# A minibinder against an HTH LytTR-type domain

The surface this binder covers is made mostly of strands and loops, with charged side chains set among hydrophobic ones. It belongs to an HTH LytTR-type domain-containing protein from Eubacteriales, and the binder is a helical protein of 93 residues. Every structure and outcome described here comes from computation rather than measurement.

Target sequence: MRVSVEKISFDCAEQAIIQCYEVNDDVKSIVRFIESTEATLAGYIDERVNRIPLQDILFVEAVDNKTYAYTLKKVYEIKCKLYEFAMQYEDKQFFRCSKSFVINLMKIDNVRPVLNGRFSATMFNGEEVIISRQYVPELKKRLLGERI

Starting binder: RLFRTEEDADKALARLQEAGGEVGRRAARIFRQAYDAYFDDEEFSEEDAERMIREALERFFERFPDEGRELARRFGASPEALLEALRALVEAQ

Here is the predicted structure of the unmutated complex.
Amino acid sequence: MRVSVEKISFDCAEQAIIQCYEVNDDVKSIVRFIESTEATLAGYIDERVNRIPLQDILFVEAVDNKTYAYTLKKVYEIKCKLYEFAMQYEDKQFFRCSKSFVINLMKIDNVRPVLNGRFSATMFNGEEVIISRQYVPELKKRLLGERI
Amino acid sequence: RLFRTEEDADKALARLQEAGGEVGRRAARIFRQAYDAYFDDEEFSEEDAERMIREALERFFERFPDEGRELARRFGASPEALLEALRALVEAQ
Repeated sequence: MRVSVEKISFDCAEQAIIQCYEVNDDVKSIVRFIESTEATLAGYIDERVNRIPLQDILFVEAVDNKTYAYTLKKVYEIKCKLYEFAMQYEDKQFFRCSKSFVINLMKIDNVRPVLNGRFSATMFNGEEVIISRQYVPELKKRLLGERI
Repeated sequence: RLFRTEEDADKALARLQEAGGEVGRRAARIFRQAYDAYFDDEEFSEEDAERMIREALERFFERFPDEGRELARRFGASPEALLEALRALVEAQ
């Protein structure tokens, strides 16, 4: 299998494309290796550290100087502040939707309007996160492609 | 009825989350989102916050009936009962 590597700008999403005649054990091993290097962050339950794949995070919540990442199965404390998380991952699927929440746009089940120009995003674990009024216009652009 | 400052609300909700386990975490999120709206938006009244909490609790009980029963058992099912439980957690300091 021939390999080439191309340097891209930070504005573009990194990717790997494997062109193969069939998905055999060699190809599967390459995919597993790439996935093992996929972006992760350290998450804590009590004092136990875990590696959390970034794509597993549904949303991130700030509570009294602590930051929590929610997945389908577990809730982890992460050691960065909400604004640091939002800045670090703003070019990915993450969207700050209020002062207390960052949501993963790829993990939204549905959205609906609620009181006073706000929206409620239902995440795939059934939990709801409110989109503050000031963030609603940008959310609509990111999710719905509205031209207004 | 609501806390006087956002910092007081944040502290109370953090204690609910730590003391209440998974059910407390979910309850705290419902209140936090209403409090954030109340403190950040002059047009968002205390009545709007109570309505948002009540509607969110109703949807919570509908979607997660086992957790809803636990929430009702531990903290009461109404915004008023949950608010009183939150205040008690803060005052236990």

Each trial makes one edit to the binder and compares it with the reference, the best design so far.

## Trial 1. What does p.Arg59Ile do in helix 3?

Result: The edit is predicted to be strongly deleterious. Binder Arg59 lies against target Glu128 and forms a salt bridge with it, despite the like charge of target Arg112 nearby. With isoleucine, no reliable bound arrangement emerges. A short, uncharged side chain cannot supply that bridge, which may explain the loss.

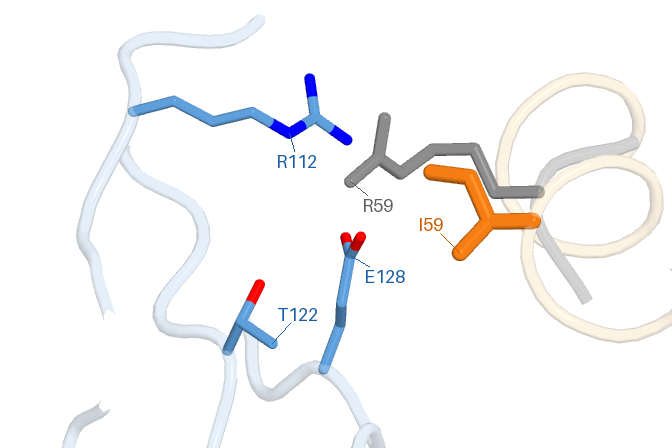
The p.Arg59Ile site near target Arg112, Thr122 and Glu128, with the old side chain gray, the new one orange and target residues blue. Dashes in these pictures mark polar contacts in a single prediction; the text goes by what most predictions agree on, which may be fewer bonds.

## Trial 2. How does an aromatic ring fare with p.Arg59Tyr?

Result: Tyrosine is also predicted to be strongly deleterious, again leaving the binder's placement uncertain. It offers more reach than isoleucine but no positive charge. Together, the two trials suggest that pairing with target Glu128 outweighs any repulsion from target Arg112.

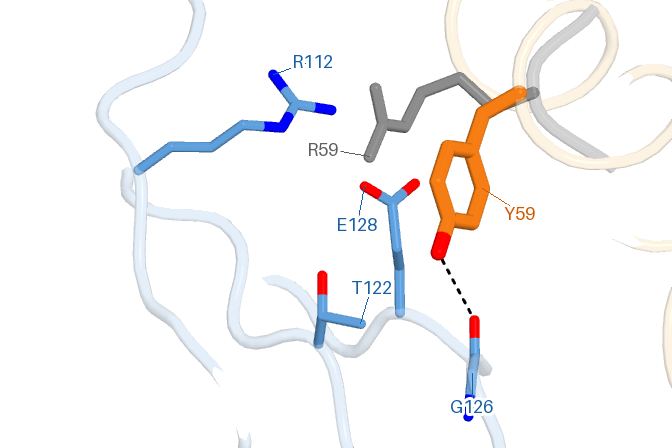
The p.Arg59Tyr site with target Arg112, Thr122, Gly126 and Glu128.

## Trial 3. What follows from p.Ala37Glu in helix 2?

Result: This edit is predicted to be beneficial and enters the reference. Binder Ala37 only grazes target Arg118. Glutamate forms a salt bridge with that arginine, hydrogen-bonds to target Ser132, and rests against both as well as target Ile130. Its length and charge appear to suit this partly basic patch.

Elsewhere, binder Asp36 gains a salt bridge to target Lys99, and binder Phe44 and Asp48 meet target Leu115, while binder Ala14 leaves target Asp64.

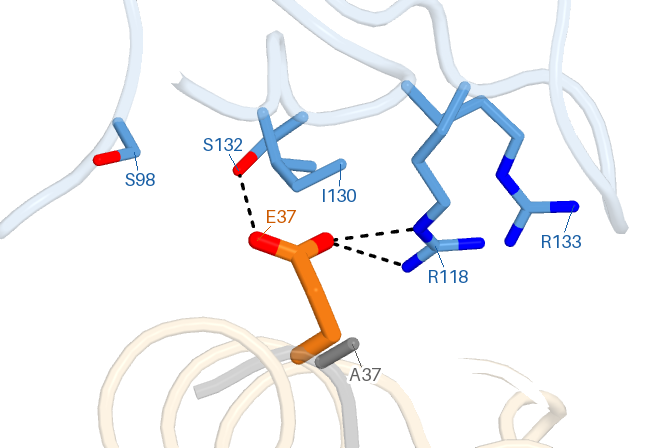
The p.Ala37Glu site with target Arg118, Ile130 and Ser132.

## Trial 4. What happens in the loop after helix 2 with p.Asp41Pro?

Result: Proline is predicted to be strongly deleterious, and the complex cannot be modelled with confidence. Binder Asp41 forms salt bridges with target Arg118 and Arg133. Proline removes the charge and also restricts the backbone, so this trial alone cannot separate the two effects.

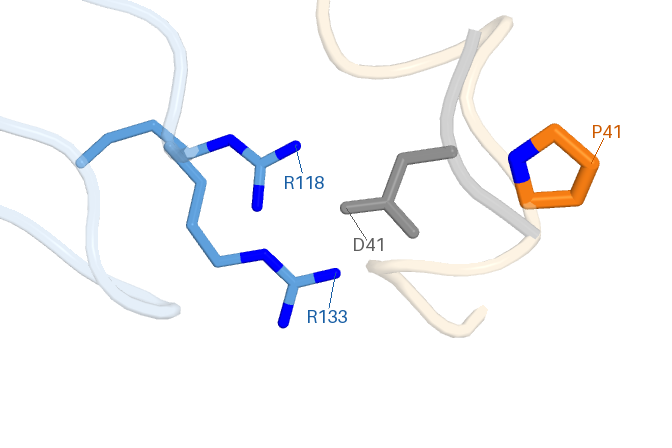
The p.Asp41Pro variant laid onto the earlier design's pose, beside target Arg118 and Arg133.

## Trial 5. How does a hydrophobic side chain fare with p.Glu37Ile?

Result: The change is predicted to be deleterious. Isoleucine still touches target Arg118 but gives up the salt bridge and the contacts with target Ile130 and Ser132. Binder Asp36 also loses its bridge to target Lys99, and binder Glu43 and Phe44 lose contacts with target Asn116. Hydrophobic bulk seems a poor substitute for glutamate's polar tip.

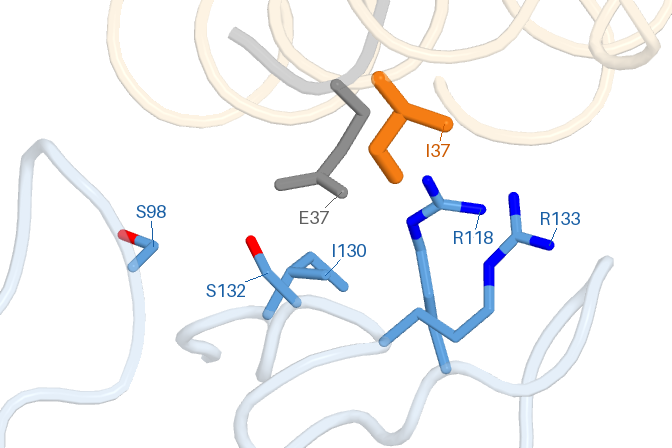
The p.Glu37Ile site with target Arg118, Ile130 and Ser132.

## Trial 6. What comes of exchanging bases in helix 2 with p.Arg32Lys?

Result: The exchange is predicted to be neutral, so arginine stays. Binder Arg32 forms a salt bridge with target Glu61. Lysine instead lies against target Val63 and hydrogen-bonds to target Ser100 and the backbone of target Ala62. The two sets of contacts may be of similar value.

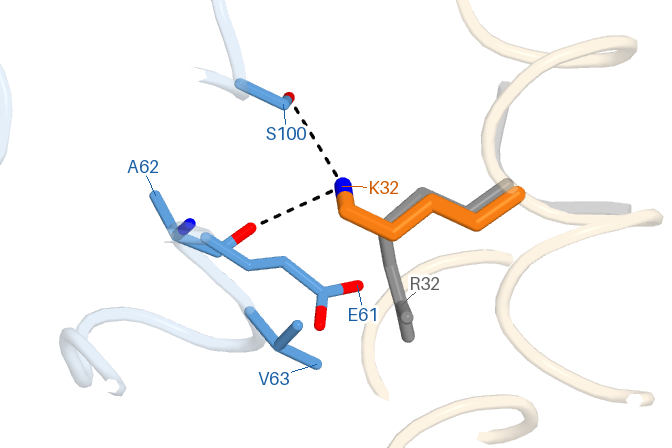
The p.Arg32Lys site with target Glu61, Ala62, Val63 and Ser100.

## Trial 7. What does a shorter acid do in p.Glu37Asp?

Result: Shortening the side chain is predicted to be deleterious. Aspartate keeps the salt bridge to target Arg118 and the hydrogen bond to target Ser132, but no longer packs against that serine or target Ile130.

Binder Arg29 also loses its links to target Tyr70 and its bridge to target Glu61, while binder Gln17, Arg25 and Arg32 gain packing contacts. The binder may shift to accommodate the shorter reach, so charge alone seems insufficient.

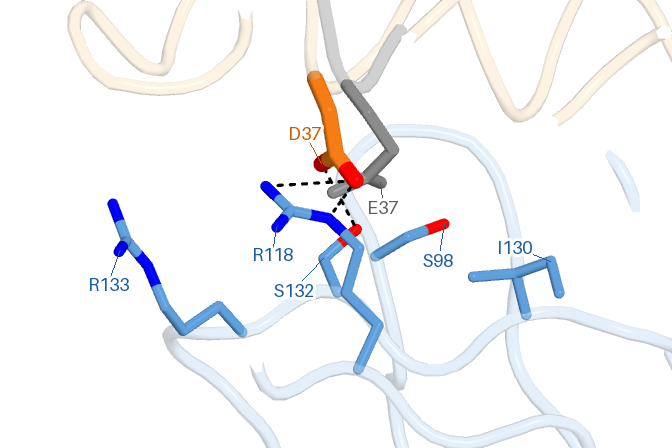
The p.Glu37Asp site with target Arg118, Ile130 and Ser132.

## Trial 8. What is the effect of p.Ala56Met in helix 3?

Result: Methionine is predicted to be beneficial and is carried forward alongside Glu37. Binder Ala56 makes no consistent contact with the target, whereas Met56 reaches target Glu128 and Ile130. Its flexible, nonpolar chain probably fills a gap over the isoleucine and the carbon portion of the glutamate.

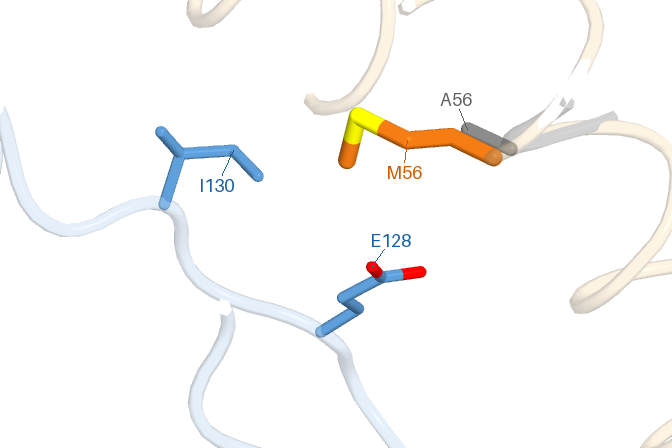
The p.Ala56Met site with target Glu128 and Ile130.

## Trial 9. How does p.Met56Phe compare at the same site?

Result: The ring is predicted to be strongly deleterious. Phenylalanine keeps the contacts with target Glu128 and Ile130 and adds target Val114, so the contacts do not explain the outcome. One possibility is that a broad, rigid ring fits awkwardly where methionine can bend.

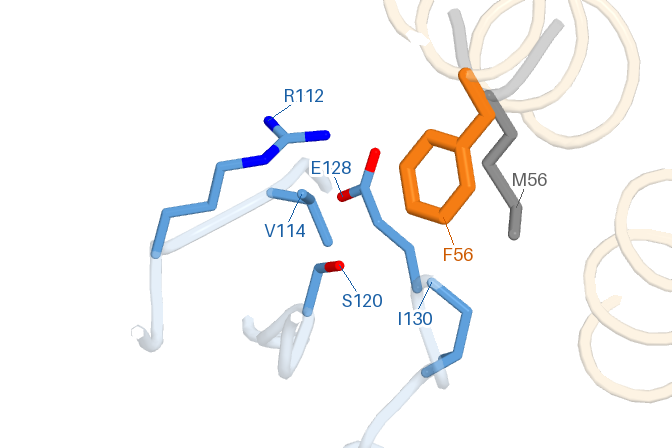
The p.Met56Phe site with target Val114, Glu128 and Ile130.

## Trial 10. What does reversing a charge with p.Glu37Arg do?

Result: The reversal is predicted to be strongly deleterious, with no dependable model of the complex. It puts a positive charge where binder Glu37 pairs with target Arg118, plausibly turning attraction into repulsion.

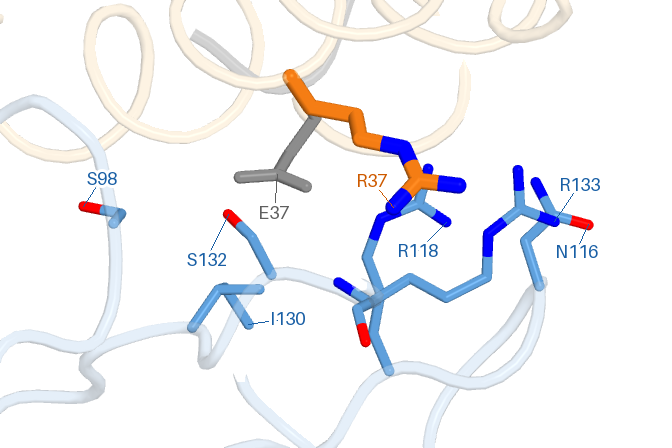
The p.Glu37Arg site with target Arg118, Ser132 and Arg133.

## Trial 11. How does p.Asp48Val fare in helix 3?

Result: Valine is predicted to be deleterious. Binder Asp48 rests on target Leu115 and hydrogen-bonds to target Asn116. Valine keeps only the leucine contact, and binder Phe44 loses its own contact with that leucine. Despite the hydrophobic neighbour, this position appears to benefit from a polar group.

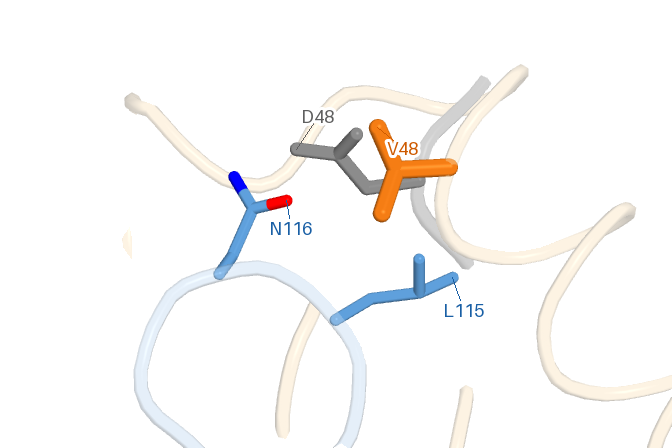
The p.Asp48Val site with target Leu115 and Asn116.

## Trial 12. What does a hydroxyl group bring in p.Glu37Thr?

Result: Threonine is predicted to be strongly deleterious. Of glutamate's contacts, only packing against target Arg118 survives. The backbone hydrogen bond between binder Glu43 and target Asn116 also goes, as does the contact of binder Asp48 with target Leu115. Lost reach and charge are likely causes, though the contacts leave unclear why the penalty is larger than for isoleucine.

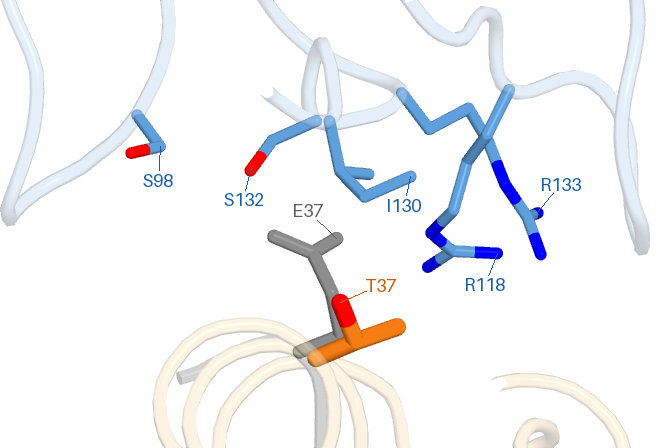
The p.Glu37Thr site with target Arg118, Ile130 and Ser132.

## Trial 13. What changes in helix 1 with p.Gln17Arg?

Result: Arginine is predicted to be beneficial and joins Glu37 and Met56 in the reference. Binder Gln17 only brushes target Val63. Arg17 settles against that valine and forms a salt bridge with target Asp64. A long carbon chain ending in a positive charge seems well matched to these adjacent residues.

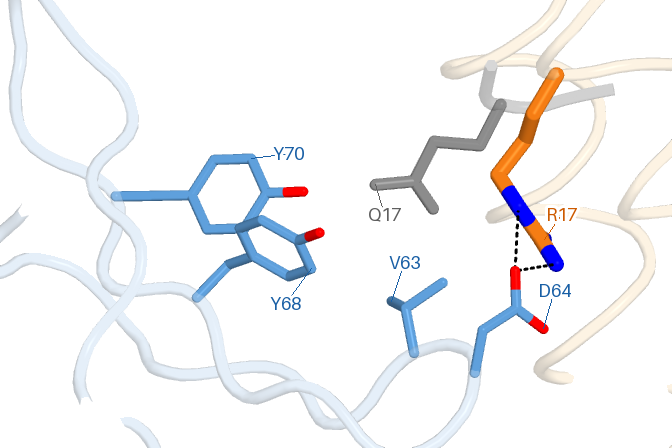
The p.Gln17Arg site with target Val63 and Asp64.

## Trial 14. What happens when p.Glu37Ala restores the starting residue?

Result: The reversion is predicted to be deleterious. Alanine touches only target Arg118, with no salt bridge or hydrogen bond. Binder Glu43 and Asp48 lose hydrogen bonds to target Asn116, and binder Asp40 loses packing against target Lys99. Glu37 thus appears to keep contributing even with Met56 and Arg17 present.

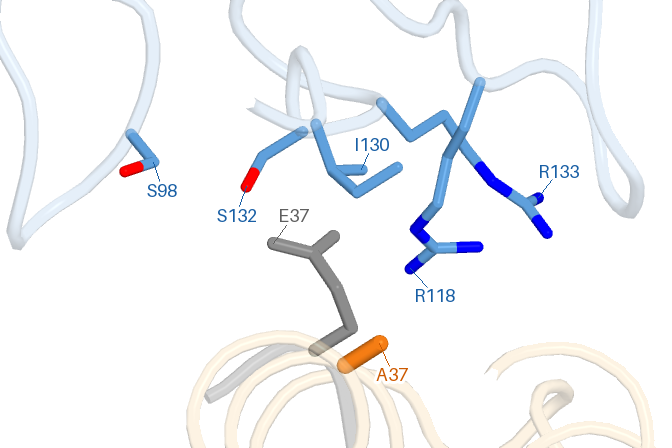
The p.Glu37Ala site with target Arg118, Ile130 and Ser132.

## Trial 15. How does the loop respond to p.Asp41Tyr?

Result: This edit is predicted to be neutral, and Asp41 is retained. Tyrosine trades the salt bridges with target Arg118 and Arg133 for contact with target Ser132. Binder Glu43 picks up a bridge to Arg118, perhaps compensating, while binder Glu37 and Arg63 lose contact with target Ile130 and Thr122, respectively.

Since the charge at position 41 can be spared, proline's penalty in trial 4 more likely comes from its effect on the backbone.

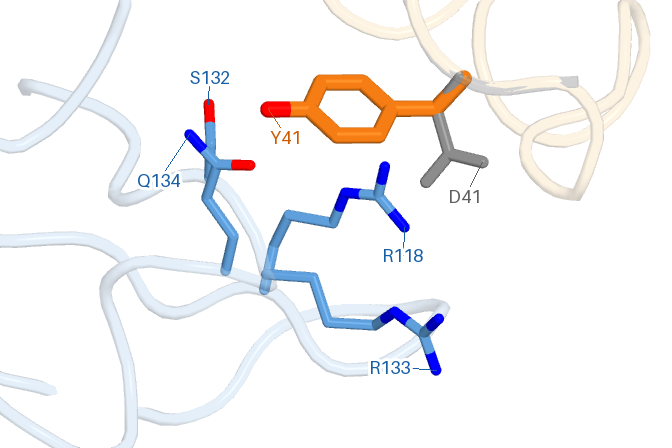
The p.Asp41Tyr site with target Arg118, Ser132 and Arg133.

## Trial 16. How does lysine fare in p.Glu37Lys?

Result: Like arginine, lysine is predicted to be strongly deleterious and yields no convincing bound structure. It has length, but cannot replace glutamate's salt bridge to target Arg118. The agreement between the two bases points to charge repulsion.

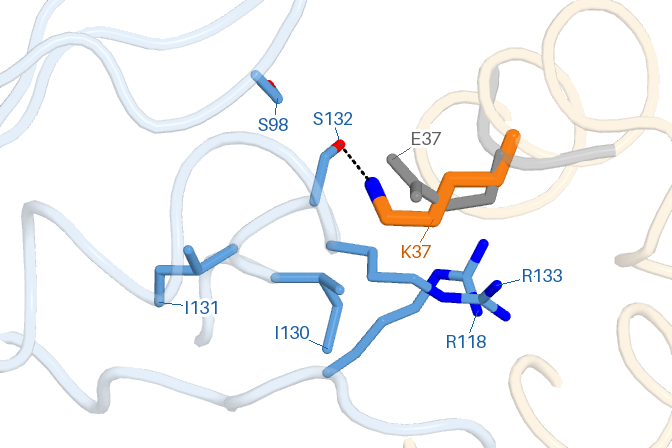
The p.Glu37Lys site with target Arg118, Ser132 and Arg133.

## Trial 17. What is the effect of p.Met52Leu in helix 3?

Result: Leucine is predicted to be neutral, so Met52 remains. Both residues lie against target Ile130, with methionine also touching target Arg118 and leucine touching target Val114 instead. Either nonpolar chain seems to cover this patch adequately.

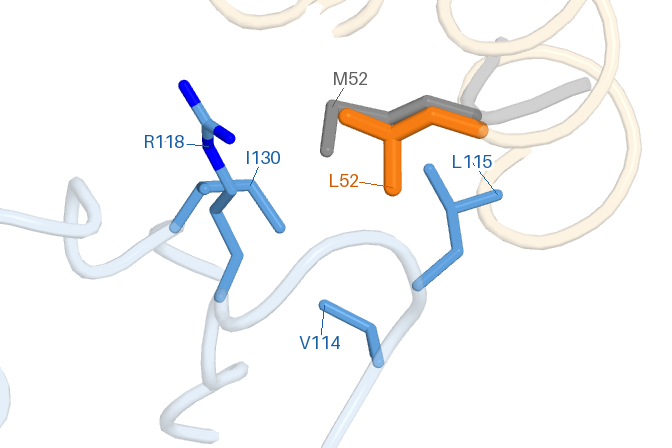
The p.Met52Leu site with target Val114, Arg118 and Ile130.

## Trial 18. What follows from p.Arg17Glu in helix 1?

Result: The acid is predicted to be deleterious. Arginine's contacts with target Val63 and Asp64 disappear, and Glu17 finds no lasting partner, probably because Asp64 repels it. Binder Arg32 gains a bridge to target Glu61, but binder Met52 and Arg63 lose contact with target Arg118 and Thr122, respectively.

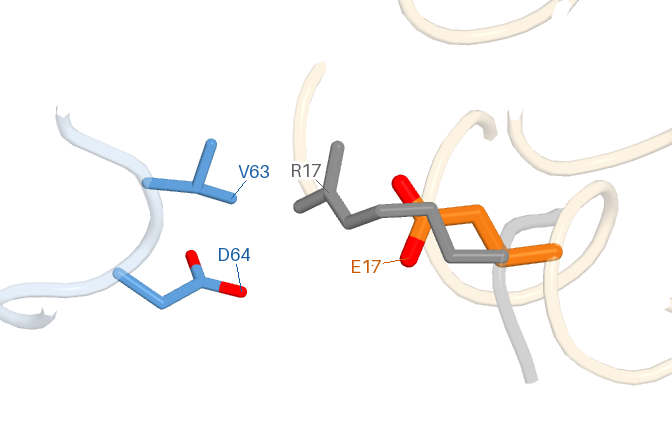
The p.Arg17Glu site with target Val63 and Asp64.

## What this target wants from a binder

The best design overall carries p.Gln17Arg, p.Ala37Glu and p.Ala56Met. It is predicted to be a large improvement on the start, and its interface is modelled with confidence.

Final binder: RLFRTEEDADKALARLREAGGEVGRRAARIFRQAYDEYFDDEEFSEEDAERMIREMLERFFERFPDEGRELARRFGASPEALLEALRALVEAQ

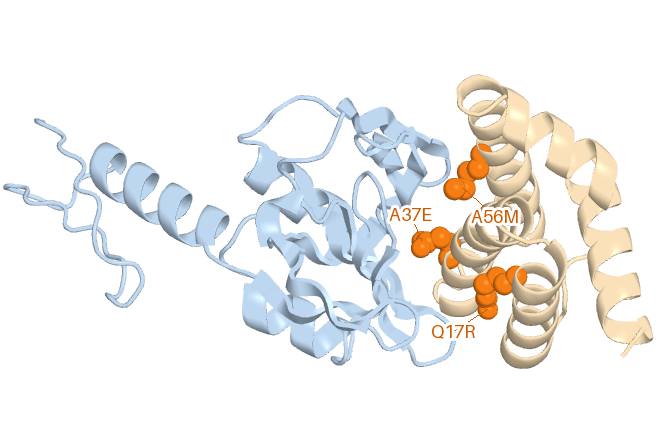
The whole final complex, with the target pale blue, the binder pale orange and side chains that differ from the start as orange spheres.

The predictions favor complementary charges with enough reach. Binder position 37 prefers glutamate to every alternative tried, engaging target Arg118, Ile130 and Ser132. Arginine suits binder position 17, beside target Val63 and Asp64, and position 59, opposite target Glu128. They also favor flexible methionine at binder position 56, over target Ile130, and aspartate at 48, hydrogen-bonded to target Asn116.

Other contacts carry the modelled interface but are untested by edits. Binder Arg29 pairs with target Glu61 and Glu127, binder Gln33 hydrogen-bonds to the target backbone at Glu128 and Ile130, and binder Asp36 and Asp40 pair with target Lys99.

The predictions leave room in the binder for lysine at 32, tyrosine at 41 and leucine at 52. They disfavor shorter or uncharged side chains at 37, and bases there especially, along with glutamate at 17, proline at 41, valine at 48, phenylalanine at 56, and isoleucine or tyrosine at 59.